User: The target is an Arm DNA-binding domain-containing protein from Bacteroidales.

Target sequence: MSTTVNVVCYKSKVLKNNESPLMIRVCKDWKMKYQSLGISILPKYWDFKANKPTSKCPNKEYTERLIAEKVKVYTDKVIGFKSQEKNLQQLL

Starting nanobody, numbered sequentially rather than by an antibody scheme: EVQLVESGGGLVRAGGSLRLSCAASLRSGLGSLDLMGWFRQDPGKEREFVAAIFWNDGVTSYPDSVKGRFTISKDNARNAVYLQMNNLKPEDTAVYYCAVDRPSRDGTVSYEYWGQGTQVTVSS

Modelled complex:
């Protein structure tokens, strides 16, 4: 069974500015773990099928770059370049 | 907190199809981070993972033993998941359980809720 890593929008949590948090989701089989990316987005600008900003998202390209940067920080902090798969299993 | 009711079990011949349903009853509805799924258990054995679906984005997961034959789907309006089982084999005979795994707010732990199960019997 494969391990999946996705960025998801926690739409049911609404912050003061009406945005919802973006989370990294790590899943293997039935086991899952969520970690906040520390950024948020208006749900109407999130494509819930593709798990990325919609074409109408203001500053879409900057937002996508920021998301990728935060994911990289998370994966570098926890799993390192050479031991990536091993550390993901420990997170689960 | 979460009550799960399975239905759709029964007796079917090998090669046949069956569709299981699971309705969730809960105070606030299923959360966007909830994972719903199906397990099965033969008498005297441990429960085996069968299928899962993330409530928010509909991403699915299956073990190799059922991949291509079983399909999990959801109905957001009914707070329900379904398991379509095709090309059934005698080894698919088991009690099938619906489950929900709900993460805590910080995601460090999760809470599991289980249905009572529905019998599926596949005759050769």
């Amino acid at each position: 069974m494969s391990t999946t890593v996705n960025v998801v929008c926690y739409k049911s949590k609404v912050l003061k500015n009406n945005e919802s948090p973006l989370m990294i989701r790590v899943c293997k089989d039935w086991k899952m773990k969520y970690q906040s990316l520390g950024i948020s987005i208006l749900p109407k600008y999130w494509d819930f099928k593709a798990n990325k900003p919609t074409s109408k998202c203001p500053n879409k390209e900057y937002t996508e770059r920021l998301i990728a940067e935060k994911v990289k920080v998370y994966t570098d902090k926890v799993i390192g370049f050479k031991s990536q798969e091993k550390n993901l299993q420990q997170l689960l | 907190e979460v009550q799960l009711v399975e239905s759709g079990g029964g007796l079917v011949r090998a090669g046949g199809s069956l569709r299981l349903s699971c309705a969730a009853s809960l105070r606030s509805g299923l959360g966007s981070l909830d994972l719903m799924g199906w397990f099965r258990q033969d008498p005297g054995k441990e429960r085996e993972f069968v299928a899962a679906i993330f409530w928010n984005d509909g991403v699915t997961s299956y073990p190799d033993s059922v991949k291509g034959r079983f399909t999990i789907s959801k109905d957001n309006a009914r707070n329900a998941v379904y398991l379509q089982m095709n090309n059934l084999k005698p080894e698919d005979t088991a009690v099938y359980y619906c489950a929900v795994d709900r993460p805590s707010r910080d995601g460090t732990v999760s809470y599991e809720y289980w249905g009572q199960g529905t019998q599926v019997t596949v005759s050769s």

Reply: Every structure and binding outcome discussed here is a computed prediction, not a measurement.

User: The first trial is L33→V in the binder's CDR1 loop. L33 rests against target Y10 and Y34, with a backbone hydrogen bond to Y34. With valine there, would predicted binding get stronger?

Reply: No, it is predicted to weaken, so the starting design remains the baseline. The variant has no reliable bound structure. Valine branches close to the backbone, which may suit the shape of this loop poorly.

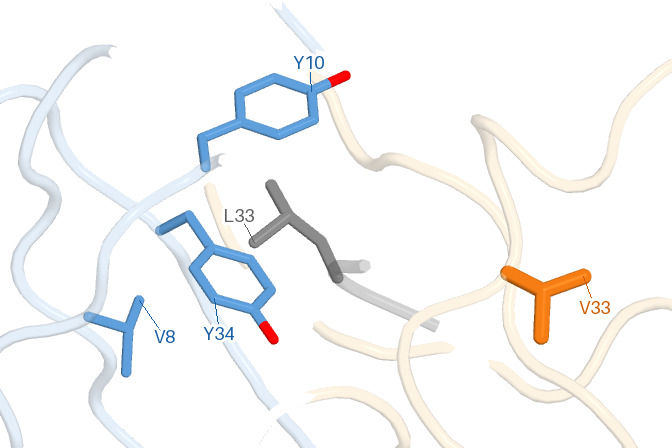
L33→V overlaid on the baseline pose near target V8, Y10 and Y34, with the old side chain gray, the new one orange and target residues blue. Each close-up shows one of several predicted models, with close polar atoms joined by dashes; the discussion ignores those that don't recur across predictions.

User: Next door, binder S32 hydrogen-bonds to target S12. Would S32→R leave modelled binding any different?

Reply: Yes, it is modelled as weaker, with no dependable placement on the target. A long, charged arginine may fit badly here, especially near the target's positive K11 and K13.

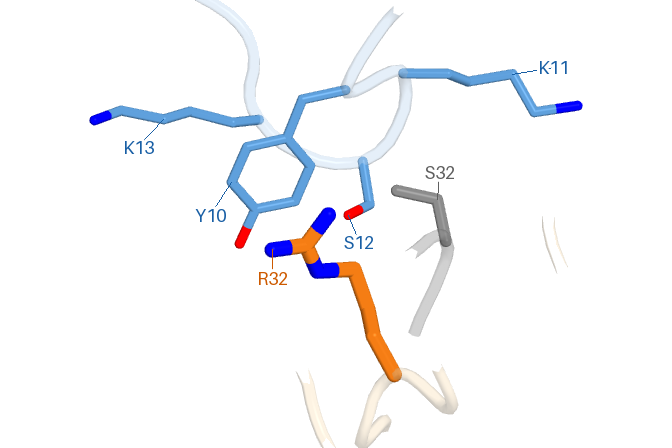
S32→R overlaid on the baseline pose beside target Y10, K11, S12 and K13.

User: In CDR2, V59 only grazes target R25. Would V59→E make the predicted binding worse or better?

Reply: Neither, by prediction, so the mutation is not kept. Glutamate also just brushes R25. The opposite charges form no salt bridge, which may be why nothing is gained.

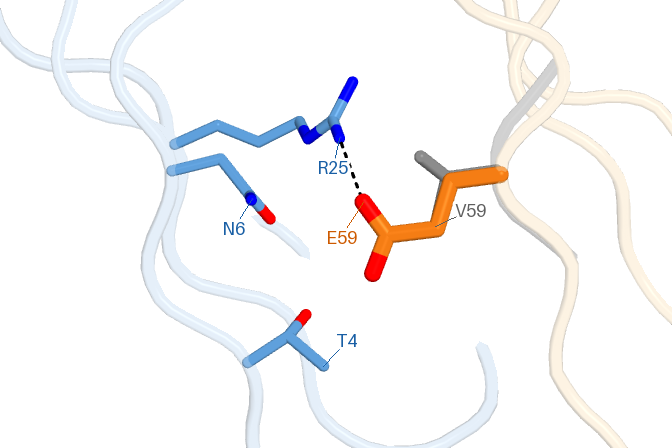
V59→E with target T4, N6 and R25.

User: F54, also in CDR2, lies against target R25, C27 and M32. Would you expect F54→Q to loosen the binder's hold?

Reply: Yes, the predicted hold loosens, and the bound arrangement is uncertain. A flexible, polar glutamine probably cannot replace a flat ring against the sulfur-containing side chains and the hydrocarbon stem of R25.

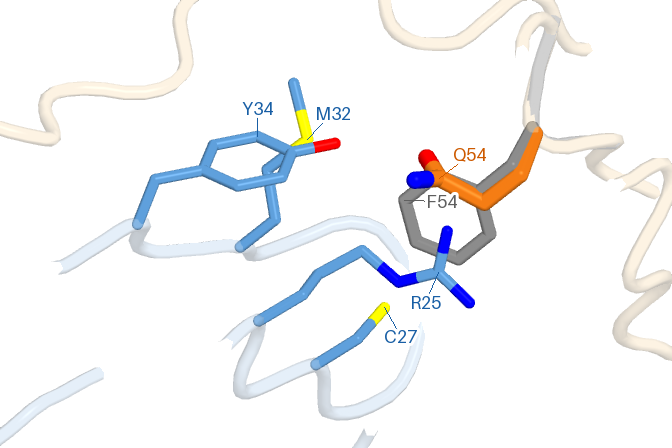
F54→Q overlaid on the baseline pose among target R25, C27, M32 and Y34.

User: Does F54→T, replacing the ring on that same patch, reduce computed affinity?

Reply: Yes, computed affinity seems to decrease. The new contacts cannot be trusted, but threonine is probably too short to cover the surface that phenylalanine spans.

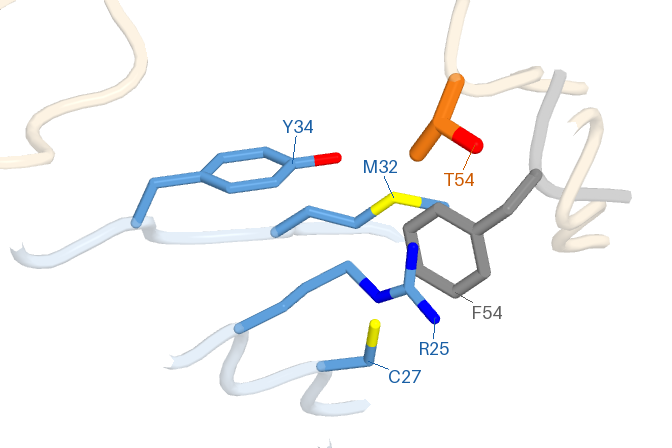
F54→T with target R25, C27, M32 and Y34.

User: This trial pairs L33→E with D57→Q. Binder L33 touches target Y10 and Y34, while D57 in CDR2 forms a salt bridge with target R25 and a hydrogen bond to N51. Relative to the baseline, is the pair expected to raise or lower binding?

Reply: Lower it, most likely, and no convincing complex is predicted. Neutral glutamine cannot keep the salt bridge, which is one plausible cost, but either mutation could be responsible.

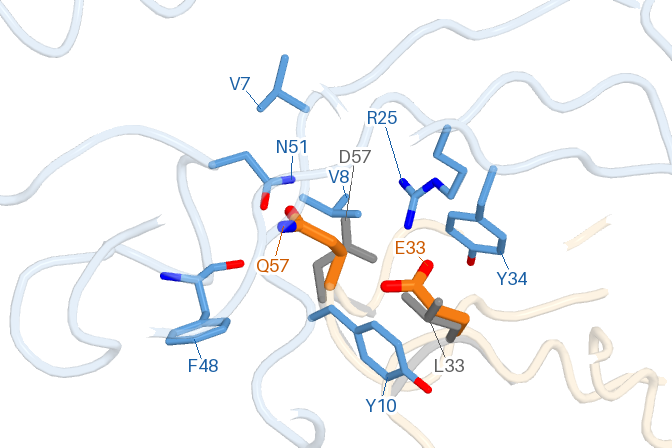
L33→E and D57→Q overlaid on the baseline pose near target Y10, R25, Y34 and N51.

User: L35 in CDR1 leans on target M32. If the binder carried L35→F, would modelled binding get stronger?

Reply: No, it is modelled to weaken instead, leaving the binder's position unclear. Both side chains are hydrophobic, so the ring's bulk or rigidity may be the problem.

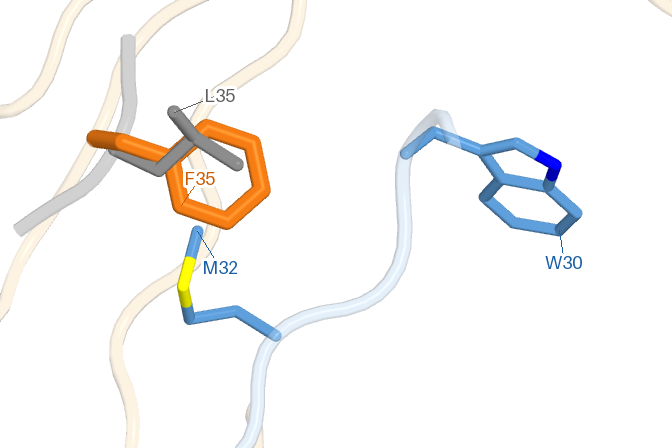
L35→F beside target W30 and M32.

User: Would D57→Y, replacing the binder's link to target R25 and N51, change predicted binding?

Reply: Yes, the binder is predicted to bind more weakly, without a well-defined pose. Tyrosine can hydrogen-bond, but it is bulky and uncharged, so it probably partners R25 less well.

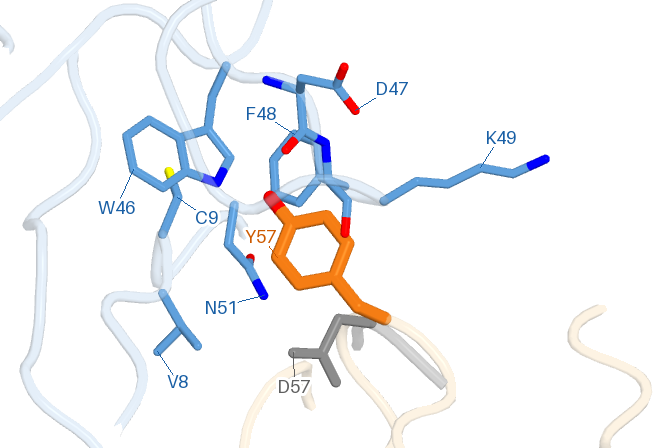
D57→Y overlaid on the baseline pose near target F48, K49 and N51.

User: E112 in CDR3 has no lasting contact with the target. Hypothetically, would E112→R make binding worse or better?

Reply: Neither: predicted binding is about the same, and E112 stays. Arginine does hydrogen-bond to the backbone of target W30, but the cost of ordering a long side chain and displacing water may offset that.

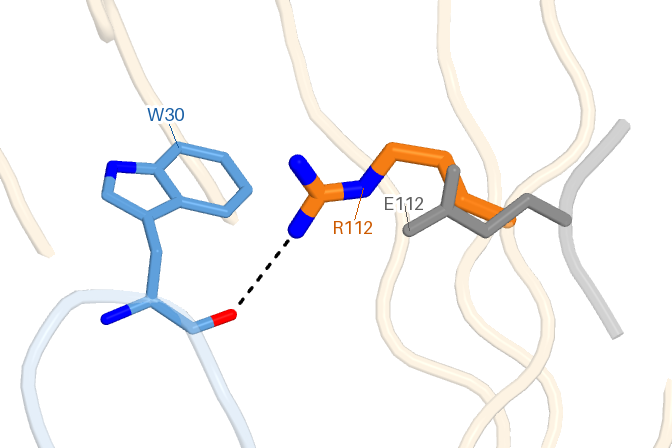
E112→R beside target W30.

User: Binder F54 covers target R25, C27 and M32, and binder V59 skims R25. Would you expect F54→M with V59→E to loosen the hold?

Reply: Yes, it is expected to loosen, and no reliable contacts emerge. V59→E alone makes little difference, so suspicion falls on methionine, which is hydrophobic but lacks the ring's rigid face.

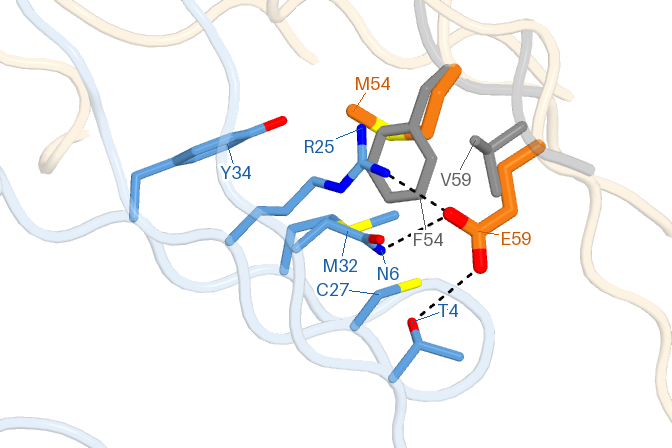
F54→M and V59→E with target T4, R25, C27 and M32.

User: Does D57→P, at the binder aspartate that engages target R25 and N51, reduce predicted affinity?

Reply: Yes, predicted affinity seems to fall, and the docking is uncertain. Proline offers neither the charge nor the side-chain hydrogen bonding, and it may also distort CDR2.

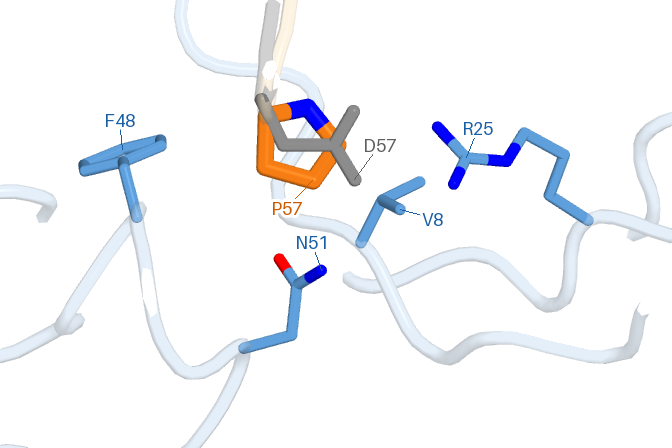
D57→P overlaid on the baseline pose near target V8, R25, F48 and N51.

User: Now M36→L comes with F54→Y. M36 in CDR1 makes no consistent target contact, while F54 meets target R25, C27 and M32. Should expected binding rise or fall from the baseline?

Reply: It is expected to fall, with no trustworthy complex to inspect. Tyrosine's hydroxyl may be unwelcome on that patch, or leucine may disturb the binder's own packing. This trial cannot separate the two.

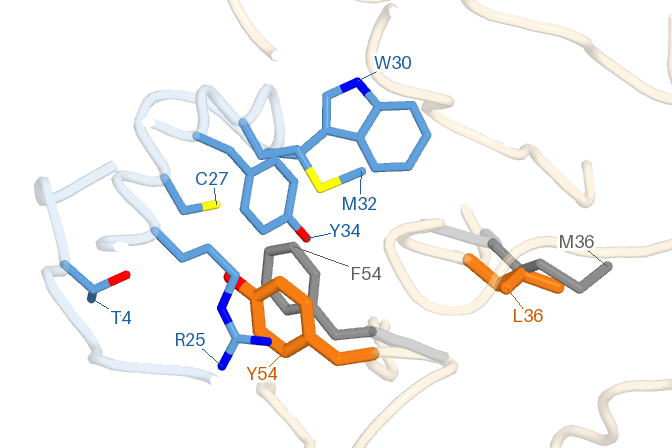
F54→Y and M36→L with target R25, C27, W30 and M32.

User: In CDR3, P103 sits against target M32 and Y34, and D106 has no regular partner on the target. With P103→L and D106→G, would predicted binding strengthen?

Reply: No, it is predicted to weaken, and the bound geometry is unresolved. Removing proline and adding glycine could each make the loop floppier, though neither is tested alone.

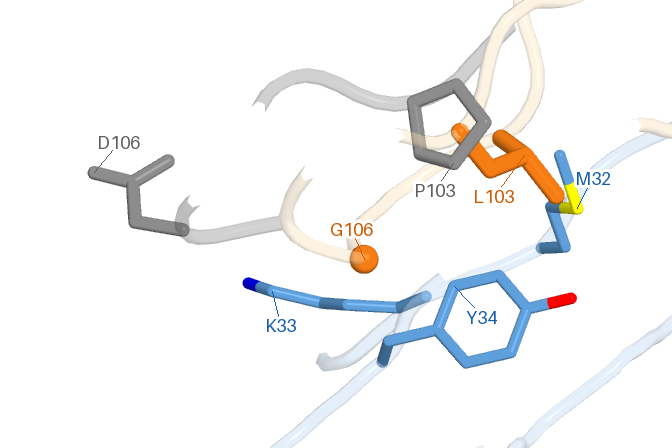
P103→L and D106→G overlaid on the baseline pose near target M32, K33 and Y34.

User: G107 in CDR3 lightly touches target K33 and Y34. Would G107→P make any difference to modelled binding?

Reply: Yes, it is modelled as stronger, and this design becomes the baseline. P107 packs against target Y34, although binder S32 loses its hydrogen bond to target S12. Proline probably gives the aromatic ring a surface to rest on while stiffening the loop.

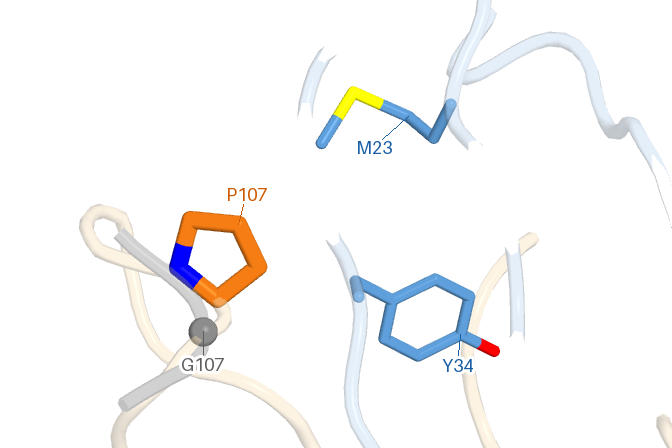
G107→P beside target M23 and Y34.

User: Binder F54 still contacts target R25, C27 and M32. Binder D57 pairs with R25, and both hydrogen-bonds to and rests on target N51. Would F54→I with D57→N make predicted binding worse or better?

Reply: Far worse, by prediction, with no credible pose. Losing the aromatic ring and the negative charge together may strip away the support around R25, though each mutation's share is unknown.

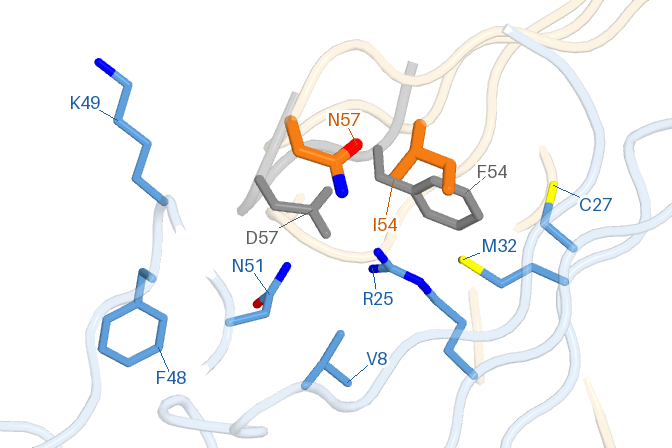
F54→I and D57→N with target R25, C27, M32 and N51.

User: Would you expect F54→W, at that same contact with target R25, C27 and M32, to loosen the hold?

Reply: Yes, the predicted hold loosens, and the binder cannot be placed with confidence. Tryptophan is aromatic but larger, which suggests that this patch needs phenylalanine's particular size and shape.

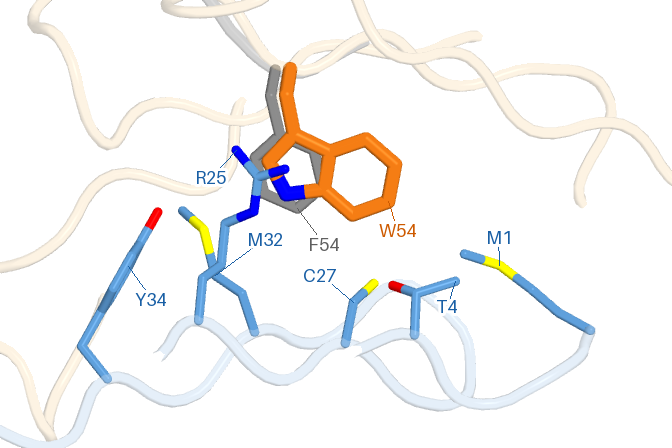
F54→W among target R25, C27, M32 and Y34.

User: In the baseline, N56 of CDR2 grazes target V8, F48 and N51, while D101 of CDR3 lies against target W30 and M32. Does N56→G with D101→M reduce computed affinity?

Reply: No, computed affinity seems to increase greatly, and both mutations join G107→P in the baseline. M101 keeps the contacts with W30 and M32, G56 just brushes F48, and binder S32 gains a hydrogen bond to the backbone of target C9. Methionine plausibly suits those hydrophobic neighbours better than a charged aspartate, while glycine may relax the CDR2 turn. Neither can be credited alone.

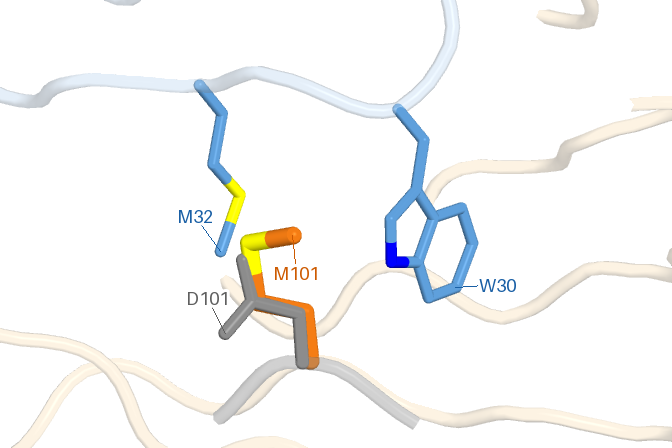
D101→M beside target W30 and M32.

User: Binder L33 still rests on target Y10 and Y34, with its backbone hydrogen bond to Y34. Relative to the baseline, would L33→N be expected to raise or lower binding?

Reply: Raise it, the prediction suggests, so it is carried forward. N33 trades those contacts for a hydrogen bond to the backbone of target C9. Elsewhere, binder S32, D57 and V59 gain packing against target F48, K49 and T4, respectively. S32 gives up its hydrogen bonds to the target backbone at C9 and K11, and binder P103 stops packing on Y34. Asparagine's small, neutral amide may anchor the loop in a way that lets the interface settle differently.

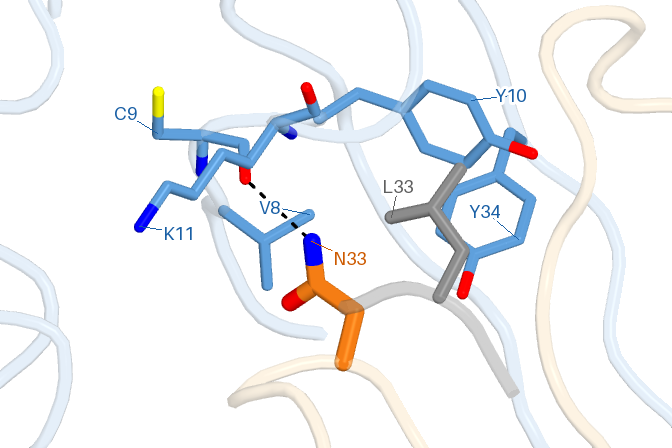
L33→N with target V8, C9, Y10, K11 and Y34.

User: A99 in CDR3 nestles against target W30. Hypothetically, would A99→G make binding worse or better?

Reply: Neither better nor worse in the prediction, so A99 stays. Glycine hardly reaches W30, but binder W114 now packs against it, perhaps making up for the missing methyl group.

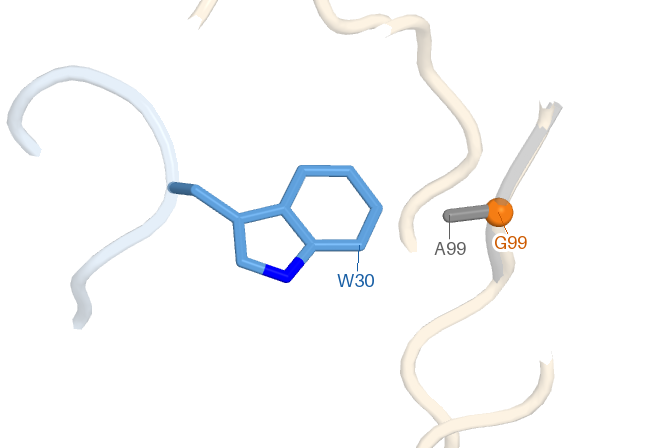
A99→G beside target W30.

User: Which design comes out best, and what does this target want from a binder?

Reply: The best design carries L33→N, N56→G, D101→M and G107→P. It is predicted to bind far better than the starting design, with a confidently modelled interface.

Final sequence: EVQLVESGGGLVRAGGSLRLSCAASLRSGLGSNDLMGWFRQDPGKEREFVAAIFWGDGVTSYPDSVKGRFTISKDNARNAVYLQMNNLKPEDTAVYYCAVMRPSRDPTVSYEYWGQGTQVTVSS

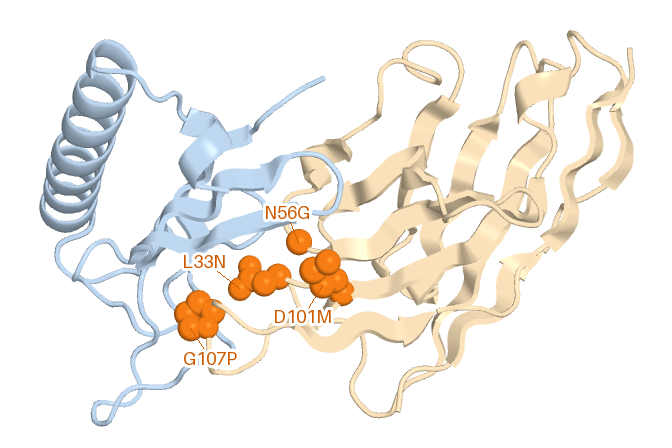
The final complex, with the target pale blue, the binder pale orange and side chains that differ from the start as orange spheres.

The predictions favor hydrophobic cover for target W30 and M32. Binder L35 and M101 touch both, while F39, F49, A52 and A99 gather around W30. Beside them, binder F54 spans target R25, C27 and M32, and every variant replacing it fares worse, whether alone or paired. In CDR3, the favored P107 rests against target Y10, M23 and Y34, and P103 also meets Y10.

Among polar positions, the predictions favor a short acidic side chain at binder 57, facing target R25 and N51, and asparagine at 33 to reach the target's C9 backbone. Glycine at 56 is supported only together with methionine at 101.

They argue against replacing binder F54 or D57, and against arginine at 32, valine at 33, phenylalanine at 35, or P103→L combined with D106→G. Adding a charge at 59 or reversing the one at 112 brings no predicted gain.